# Reading an antibody interface on a DUF1491 protein

The surface covered by this antibody lies on a DUF1491 domain-containing protein from Alphaproteobacteria. It is built from beta strands, the loops around them and parts of neighbouring helices, and it mixes hydrophobic side chains with charged ones.

Target sequence: MQPRLKAGLWVRGQIAICQSNLITAMVAHKGNEDAGAVLLKLNRFEGGCFVYSRVTTFDGDLGWMLVAGGPDGDRETEFACDEYWRKQVGFDPDVWVLEIEDHKAQYELDAPIVDF

Starting antibody Fv: VH: QVQLVQSGAEVKKPGSSVKVSCKASGGTSNNYQVSWVRQAPGQGLEYLGWILSLNDKTKYNEKFKGRVTITADKSTSTAYMELSSLRSEDTAVYYCARQEAEIRFGYTPREYWGQGTMVTVSS VL: DVVMTQSPLSLPVTLGQPASISCRSSQSLVDSNGNTKLYWFQQRPGQSPRRLIYKVSTLDSGVPDRFSGSGSGTDFTLKISRVEAEDVGVYYCMQSLDGTGTFGQGTKLEIK

This is the structural model for those sequences.
Amino acid sequence: MQPRLKAGLWVRGQIAICQSNLITAMVAHKGNEDAGAVLLKLNRFEGGCFVYSRVTTFDGDLGWMLVAGGPDGDRETEFACDEYWRKQVGFDPDVWVLEIEDHKAQYELDAPIVDF
Amino acid sequence: QVQLVQSGAEVKKPGSSVKVSCKASGGTSNNYQVSWVRQAPGQGLEYLGWILSLNDKTKYNEKFKGRVTITADKSTSTAYMELSSLRSEDTAVYYCARQEAEIRFGYTPREYWGQGTMVTVSS
Amino acid sequence: DVVMTQSPLSLPVTLGQPASISCRSSQSLVDSNGNTKLYWFQQRPGQSPRRLIYKVSTLDSGVPDRFSGSGSGTDFTLKISRVEAEDVGVYYCMQSLDGTGTFGQGTKLEIK
């Protein structure tokens, strides 16, 4: 992310994009408006539930790293996602948690999924 | 602004172990990568490995054949490098380097280096 | 094993003149995403290393624009357009294709 984009503005932009595509999105936890980090909970129901952290690689490339959940569409997977982000909010209350309910698997992350 | 402070110099006998600490202070996140690099006297840089605090994933240079262990303690913002079965050729300055992995809007992730820790291995 | 070879190993330069350092890798440094995992580091006398360049040619934050990187595949070059006194030190190329780094031998830049 190169511009001086504020965290809250980015989050609201994603919600607007989701709304225009009939995808439900909500703020599960409000973080620091200017400079908060972001966790993205992506719930695809039968397609799984995922939490991504926005990260940078050693090369300086922006990406999303899977930090909780997986492709299993059961409640235990969503529970693990919720446990993860609630724990992270406890460590850093400035973090935003954006929840997206993507029934049709239409939401696309704005950067690649990365693994270090 | 982040500062990395490493533990003090150590003198060790061959066959023993050393554990060097690298403590971060000043506005750090819970999600970072710490790398360890060494430099023998008069020689170049040599990479040991890294740890990612997010999931404790590690990667090690195979040259060290399991002699190196890298850990992190998130509660104290401290990373550790332990090198076992020390040899005289392990005499070097050991550096830690830290890069914030988690991105905060309005910030550019930066790389930080510790001051170095001299480890001398001699009889 | 990827071998990184630098030349020259010693580089005396007159203030204000350009400097050029070559780095060769024993294999391509392009990863599966098309990124070339080649970096340049500077170590001034008595100091910790500092990353100058990543992805062959991208200057790190705070690095003067008199530094530039170029190259592709296995052959890479670091250039300093006009050497200043503060540029004295040792310069290392590094690859990180497999997730850990391998440094070249270093090039000692000095003012003659």

The prefixes H: and L: mark the antibody's heavy and light chains, and unprefixed residues belong to the target. Numbering is sequential along each chain. Each candidate is made from, and compared with, the best design so far, called the reference. All structures and binding outcomes here are computer predictions, not measurements.

At the start, CDR-H3 runs along the strand from R54 to T56, making backbone hydrogen bonds. CDR-H2 covers M65, V67 and F116, while the light chain meets F58, D59 and D61.

## 1. H:R104->Y / L:Y39->H

The predicted grip of the H:R104->Y / L:Y39->H candidate on the target loosens. In the reference, H:R104 of CDR-H3 lies against A37 and forms a salt bridge with D92. L:Y39 of CDR-L1 touches F58 and hydrogen-bonds to D59. Tyrosine cannot supply arginine's positive charge, which may be the cost, but the candidate cannot be placed reliably and either substitution could be responsible.

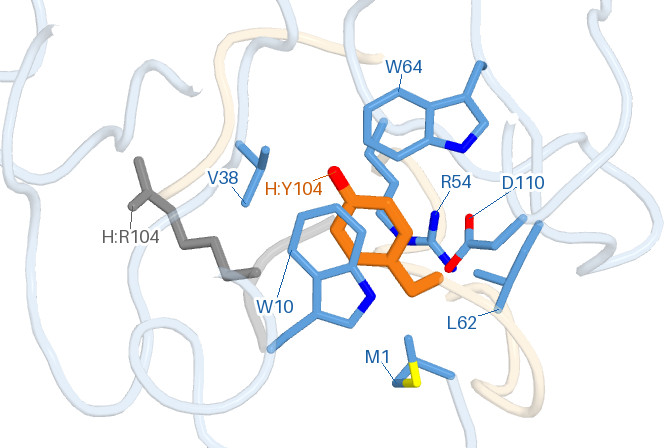
H:R104->Y overlaid on the reference pose, with the old side chain gray, the new one orange and target residues, including W10, V38 and R54, blue. In every panel, a dashed line is a polar contact in that particular model; the text follows the consensus of the predictions, so the two can differ.

## 2. H:L54->Y / H:I103->V / H:Y107->R

With H:L54->Y / H:I103->V / H:Y107->R in place, the target is predicted to be engaged about as well as by the reference. In CDR-H2, H:Y54 keeps leucine's contacts with M65 and V67 and adds a hydrogen bond to the V67 backbone. H:V103 preserves isoleucine's packing and its backbone bond to R54. H:R107 only grazes A35, where tyrosine rested, while H:N31 gains contact with M65. Small gains and losses may cancel, and the starting design remains the reference.

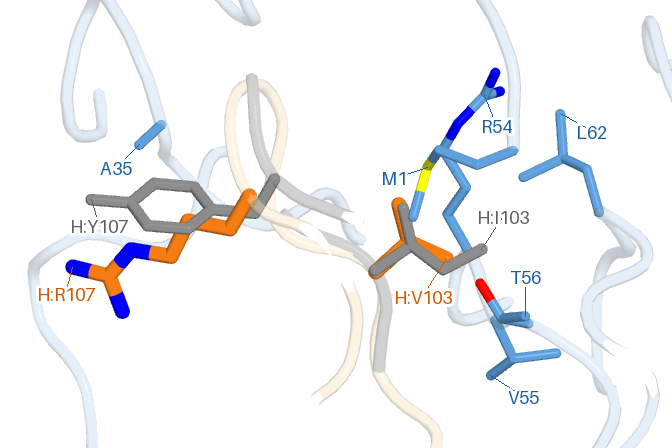
H:I103->V and H:Y107->R with A35, R54, V55, T56 and L62.

## 3. H:N31->Q / H:R104->H

When H:N31->Q / H:R104->H is introduced into the reference, predicted binding declines. H:N31 of CDR-H1 only brushes S53, so it has little to lose. Histidine is shorter than arginine and mostly uncharged, making it a less likely partner for D92. This remains an inference, since there is no dependable model of the new contacts.

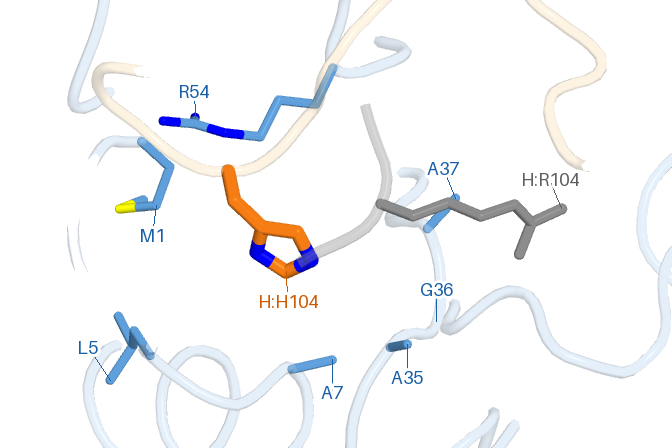
H:R104->H overlaid on the reference pose, with A35, G36, A37 and R54.

## 4. H:Q33->E / H:F105->P

My read on H:Q33->E / H:F105->P is a probable loss in predicted affinity. H:Q33 of CDR-H1 hardly reaches F58, whereas H:F105 of CDR-H3 nestles among M1, L5, K6, A7, W10, V38 and R54. Proline removes the aromatic ring and restricts the loop's backbone. That is a plausible cause, although the candidate's pose is uncertain and the new glutamate may contribute.

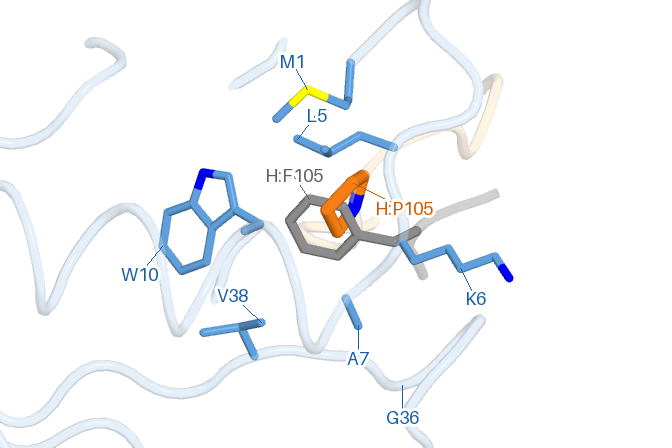
H:F105->P overlaid on the reference pose, with L5, K6, A7, W10 and V38.

## 5. H:K57->E / H:R104->K

The modelled grip of the H:K57->E / H:R104->K candidate loosens. H:K57 of CDR-H2 forms a salt bridge with D115 and a hydrogen bond to the F116 backbone, so glutamate would put an acid beside an acid. H:K104 keeps a positive charge but lacks arginine's broad hydrogen-bonding tip. Both changes could hurt, and no trustworthy pose is available to help separate them.

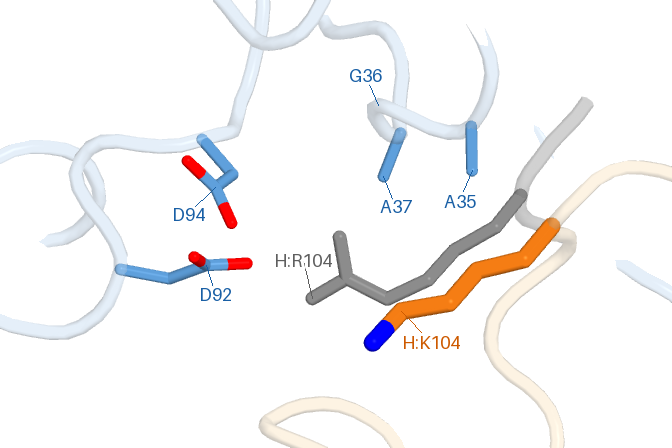
H:R104->K with A35, G36, A37, D92 and D94.

## 6. H:Q99->F / H:I103->L

With H:Q99->F / H:I103->L in place, the target is predicted to be engaged better than by the reference. In CDR-H3, H:Q99 rests on F58, and the replacement phenylalanine covers both F58 and T57. H:L103 retains the backbone bond to R54 and the packing against R54, V55 and L62, but loses T56. An aromatic partner for F58 seems the likelier source of the gain, though neither substitution is tested alone. Both carry forward in the new reference.

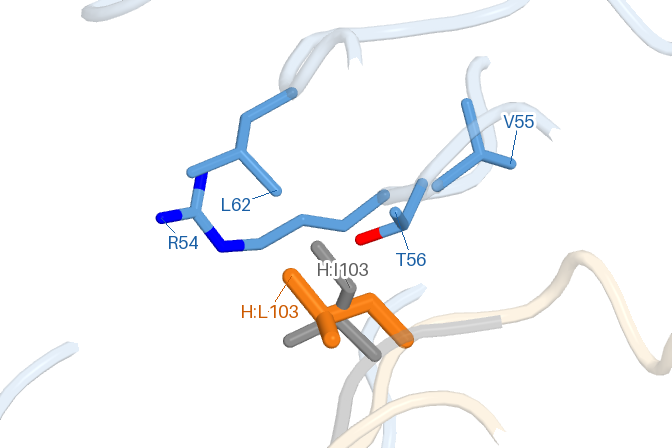
H:I103->L with R54, V55, T56 and L62.

## 7. H:K57->I / H:R104->M

When H:K57->I / H:R104->M enters the reference, computed binding declines. In this reference H:K57 scarcely meets F116, while H:R104 forms salt bridges with D92 and D94. Methionine is long and flexible but offers these acids no charge. That may explain the decline, although the new interface cannot be modelled with confidence.

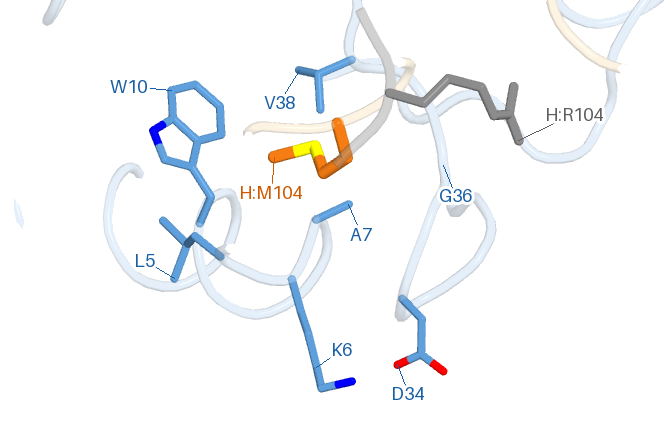
H:R104->M with L5, K6, A7, W10, D34, G36 and V38.

## 8. H:L52->V / L:Y39->P

For H:L52->V / L:Y39->P, my read is probably no real difference in predicted affinity. In CDR-H2, H:V52 touches F116 as leucine does. L:P39 gives up tyrosine's contacts with F58 and D59. Elsewhere, H:K57 settles against F116 and bonds to its backbone, while L:D31 comes close to the like-charged D61. The tyrosine's contacts appear dispensable here, or else their loss is compensated. The reference stays unchanged.

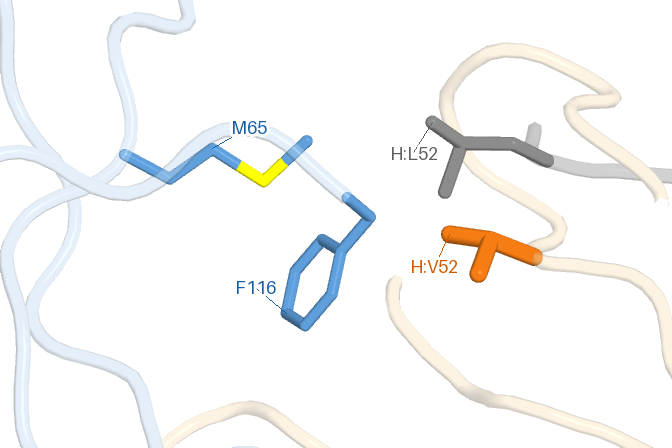
H:L52->V with M65 and F116.

## 9. H:R104->Y / H:E111->K

The H:R104->Y / H:E111->K candidate is expected to grip the target more loosely. H:Y104 lies against G36 and A37 and hydrogen-bonds to D92, but arginine's salt bridges to D92 and D94 are gone. Further along CDR-H3, H:E111 only skims F58, and lysine there makes no lasting contact. A neutral hydrogen bond may be a poor exchange for charge pairing, though the charge reversal at H:111 could also matter.

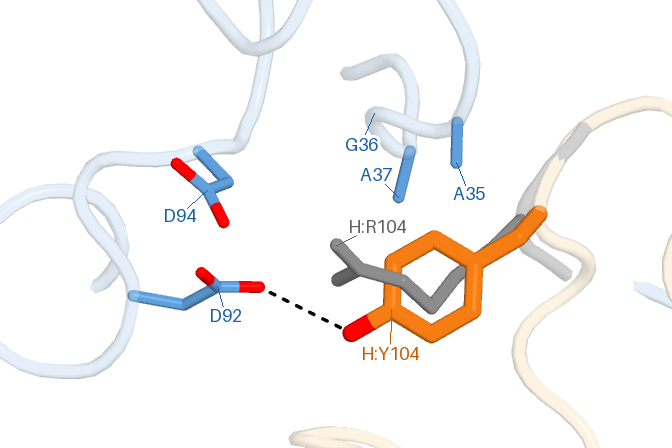
H:R104->Y with G36, A37, D92 and D94.

## 10. H:E102->R / H:L103->R

With H:E102->R / H:L103->R in place, predicted engagement is far worse than the reference's. H:E102 sits on A37 near the like-charged D92, so reversing its charge looks attractive on paper. H:L103, however, lies against R54, where an arginine would bring bulk and a repelling charge. This could disturb the backbone pairing of CDR-H3 with the strand, but no reliable pose confirms it.

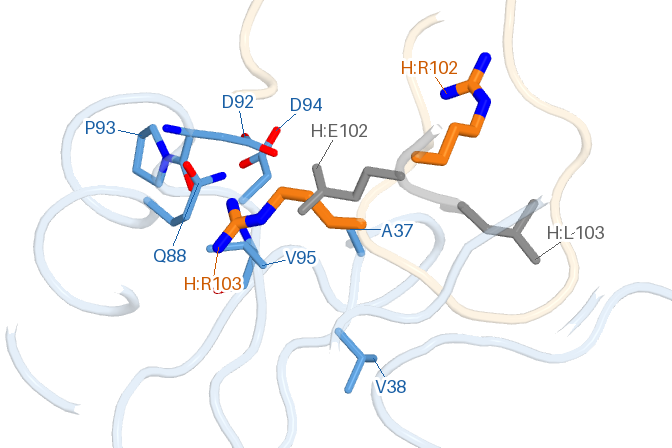
H:L103->R and H:E102->R overlaid on the reference pose, with A37, V38, Q88, D92 and D94.

## 11. H:A101->F / L:K55->R

When H:A101->F / L:K55->R is introduced, predicted binding improves. H:A101 touches F116 and pairs its backbone with that of T56. Phenylalanine keeps those contacts and reaches V55 and M65, plausibly filling hydrophobic space that alanine leaves open. In CDR-L2, L:R55 maintains the salt bridge to D61 and trades packing against D59 for a hydrogen bond to its backbone. The pair earns the gain jointly, and this candidate becomes the reference.

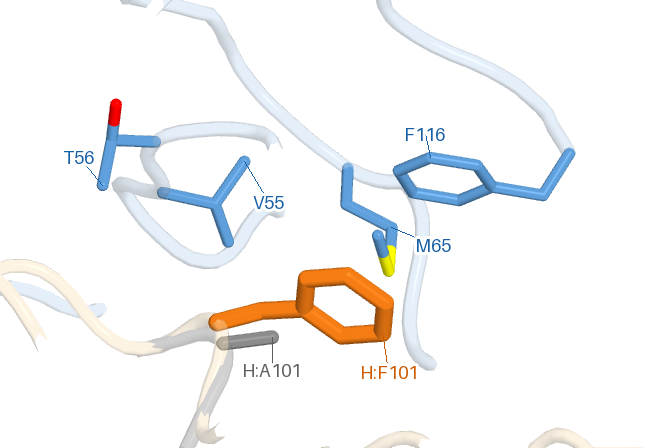
H:A101->F with V55, T56, M65 and F116.

## 12. H:N31->L / L:R55->K

I read H:N31->L / L:R55->K as a probable gain in computed affinity. H:N31 makes only glancing contact with S53, V55, M65 and V67, whereas leucine rests against the nonpolar M65 and V67. Restoring L:K55 keeps the D61 salt bridge and drops the bond to the D59 backbone. The leucine's hydrophobic fit is the more natural explanation, and arginine at L:55 seems unnecessary. Both substitutions pass into the reference.

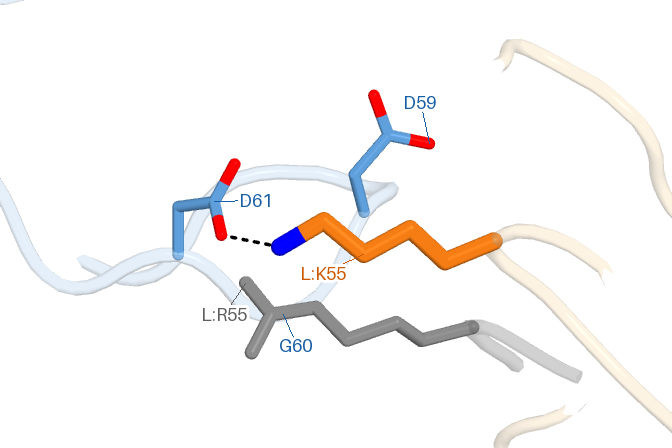
L:R55->K with D59, G60 and D61.

## 13. H:N30->M / H:R104->L

The predicted grip of the H:N30->M / H:R104->L candidate slackens. In CDR-H1, H:N30 just reaches Q88, while methionine spreads over Y84, K87, Q88 and F91. H:R104 only grazes A35 and A37 in this reference's model, and leucine sits against A37. H:E102 also gains a hydrogen bond to Q88. These contacts do not explain the loss, a reminder that more contact need not mean a better design.

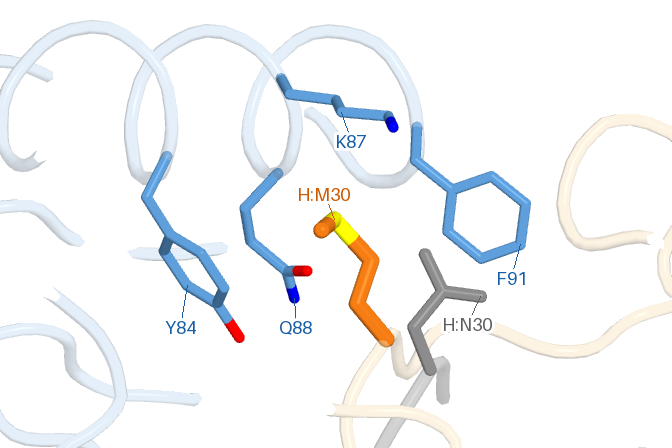
H:N30->M with Y84, K87, Q88 and F91.

## 14. H:Q33->L / H:F101->L / H:L103->D

With H:Q33->L / H:F101->L / H:L103->D in place, the target is expected to be engaged better than by the reference. H:L33 reaches F116, whereas glutamine has no stable contact. H:L101 keeps V55 and F116, releases T57 and M65, and regains the backbone bond to T56.

In this reference, H:L103 leans only on V55. Aspartate lies against R54, V55, T56 and L62, recovers the backbone bond to R54, and adds a salt bridge with R54 and a hydrogen bond to T56. An acid thus appears to suit a site previously occupied by hydrophobic residues.

Elsewhere, H:T28 gains D92 and H:Y107 gains R4 and D34, while H:F105 loses A35 and H:P109 loses T56. No single substitution can take the credit, and all three carry forward.

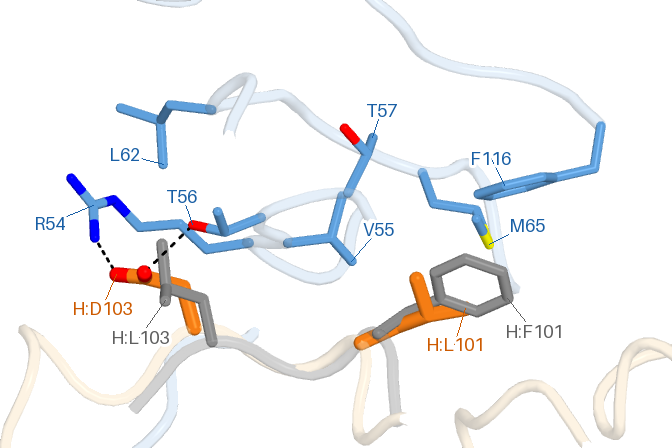
H:L103->D and H:F101->L with R54, V55, T56, L62, M65 and F116.

## 15. H:R104->K / L:K55->N

When H:R104->K / L:K55->N is introduced into the reference, predicted binding declines steeply. Here H:R104 again rests on A37 and pairs with D92, while L:K55 pairs with D61. Asparagine removes the charge facing D61, and lysine may not reproduce arginine's reach and geometry. Weakening both sites could account for the large drop, though the candidate's pose is unresolved. Neither substitution is kept.

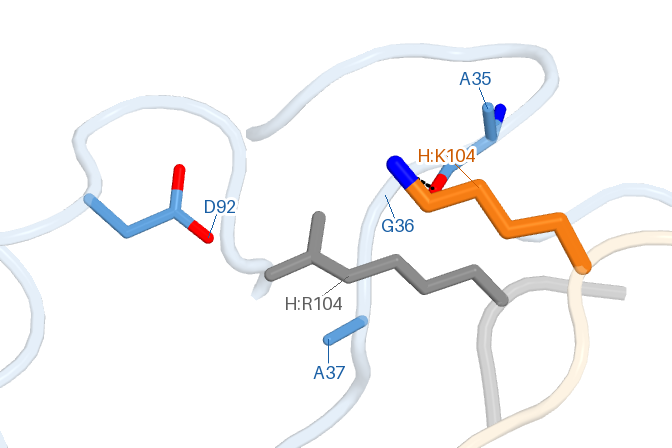
H:R104->K with A35, G36, A37 and D92.

## The resulting design

Candidate 14 is the best of the series, with predicted binding far better than the start's. It carries H:N31->L / H:Q33->L / H:Q99->F / H:A101->L / H:I103->D and the original light chain.

Final Fv: VH: QVQLVQSGAEVKKPGSSVKVSCKASGGTSNLYLVSWVRQAPGQGLEYLGWILSLNDKTKYNEKFKGRVTITADKSTSTAYMELSSLRSEDTAVYYCARFELEDRFGYTPREYWGQGTMVTVSS VL: DVVMTQSPLSLPVTLGQPASISCRSSQSLVDSNGNTKLYWFQQRPGQSPRRLIYKVSTLDSGVPDRFSGSGSGTDFTLKISRVEAEDVGVYYCMQSLDGTGTFGQGTKLEIK

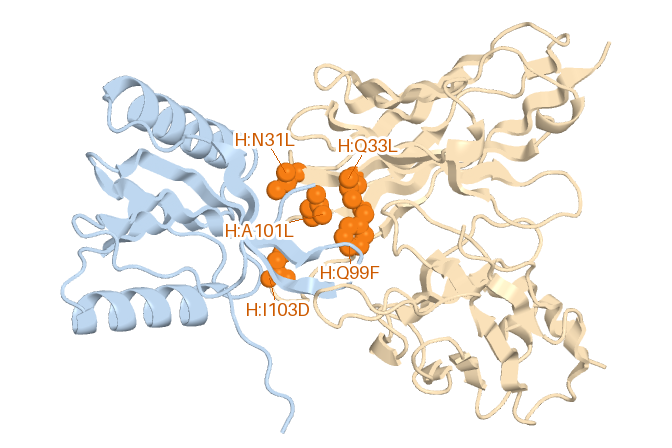
The whole final complex, with the target pale blue, the antibody pale orange and the side chains that differ from the start as orange spheres.

## What this target wants from a binder

The predictions favor a CDR-H3 whose backbone pairs with T56 and R54 through H:101 and H:103. At H:101, they favor a hydrophobic side chain large enough to reach V55 and F116. H:103 accommodates isoleucine, valine or leucine, but the best design uses aspartate to meet R54 and T56.

Around this core, the favored designs match nonpolar surfaces: phenylalanine at H:99 against F58, phenylalanine at H:105 beside W10 and V38, leucine at H:31 on M65 and V67, and leucine at H:33 joining H:W50 on F116. They also face the target's acids with basic residues, placing H:R104 by D92, L:K37 by D59 and L:K55 by D61.

The most consistent warning is against replacing H:R104. Every candidate that does so is predicted to bind worse, even with lysine, although the D92 salt bridge is not present in every model. The predictions also discourage proline at H:105, arginines at H:102 and H:103 together, glutamate at H:57 and asparagine at L:55. Each of these comes with another substitution, so its individual cost remains an inference.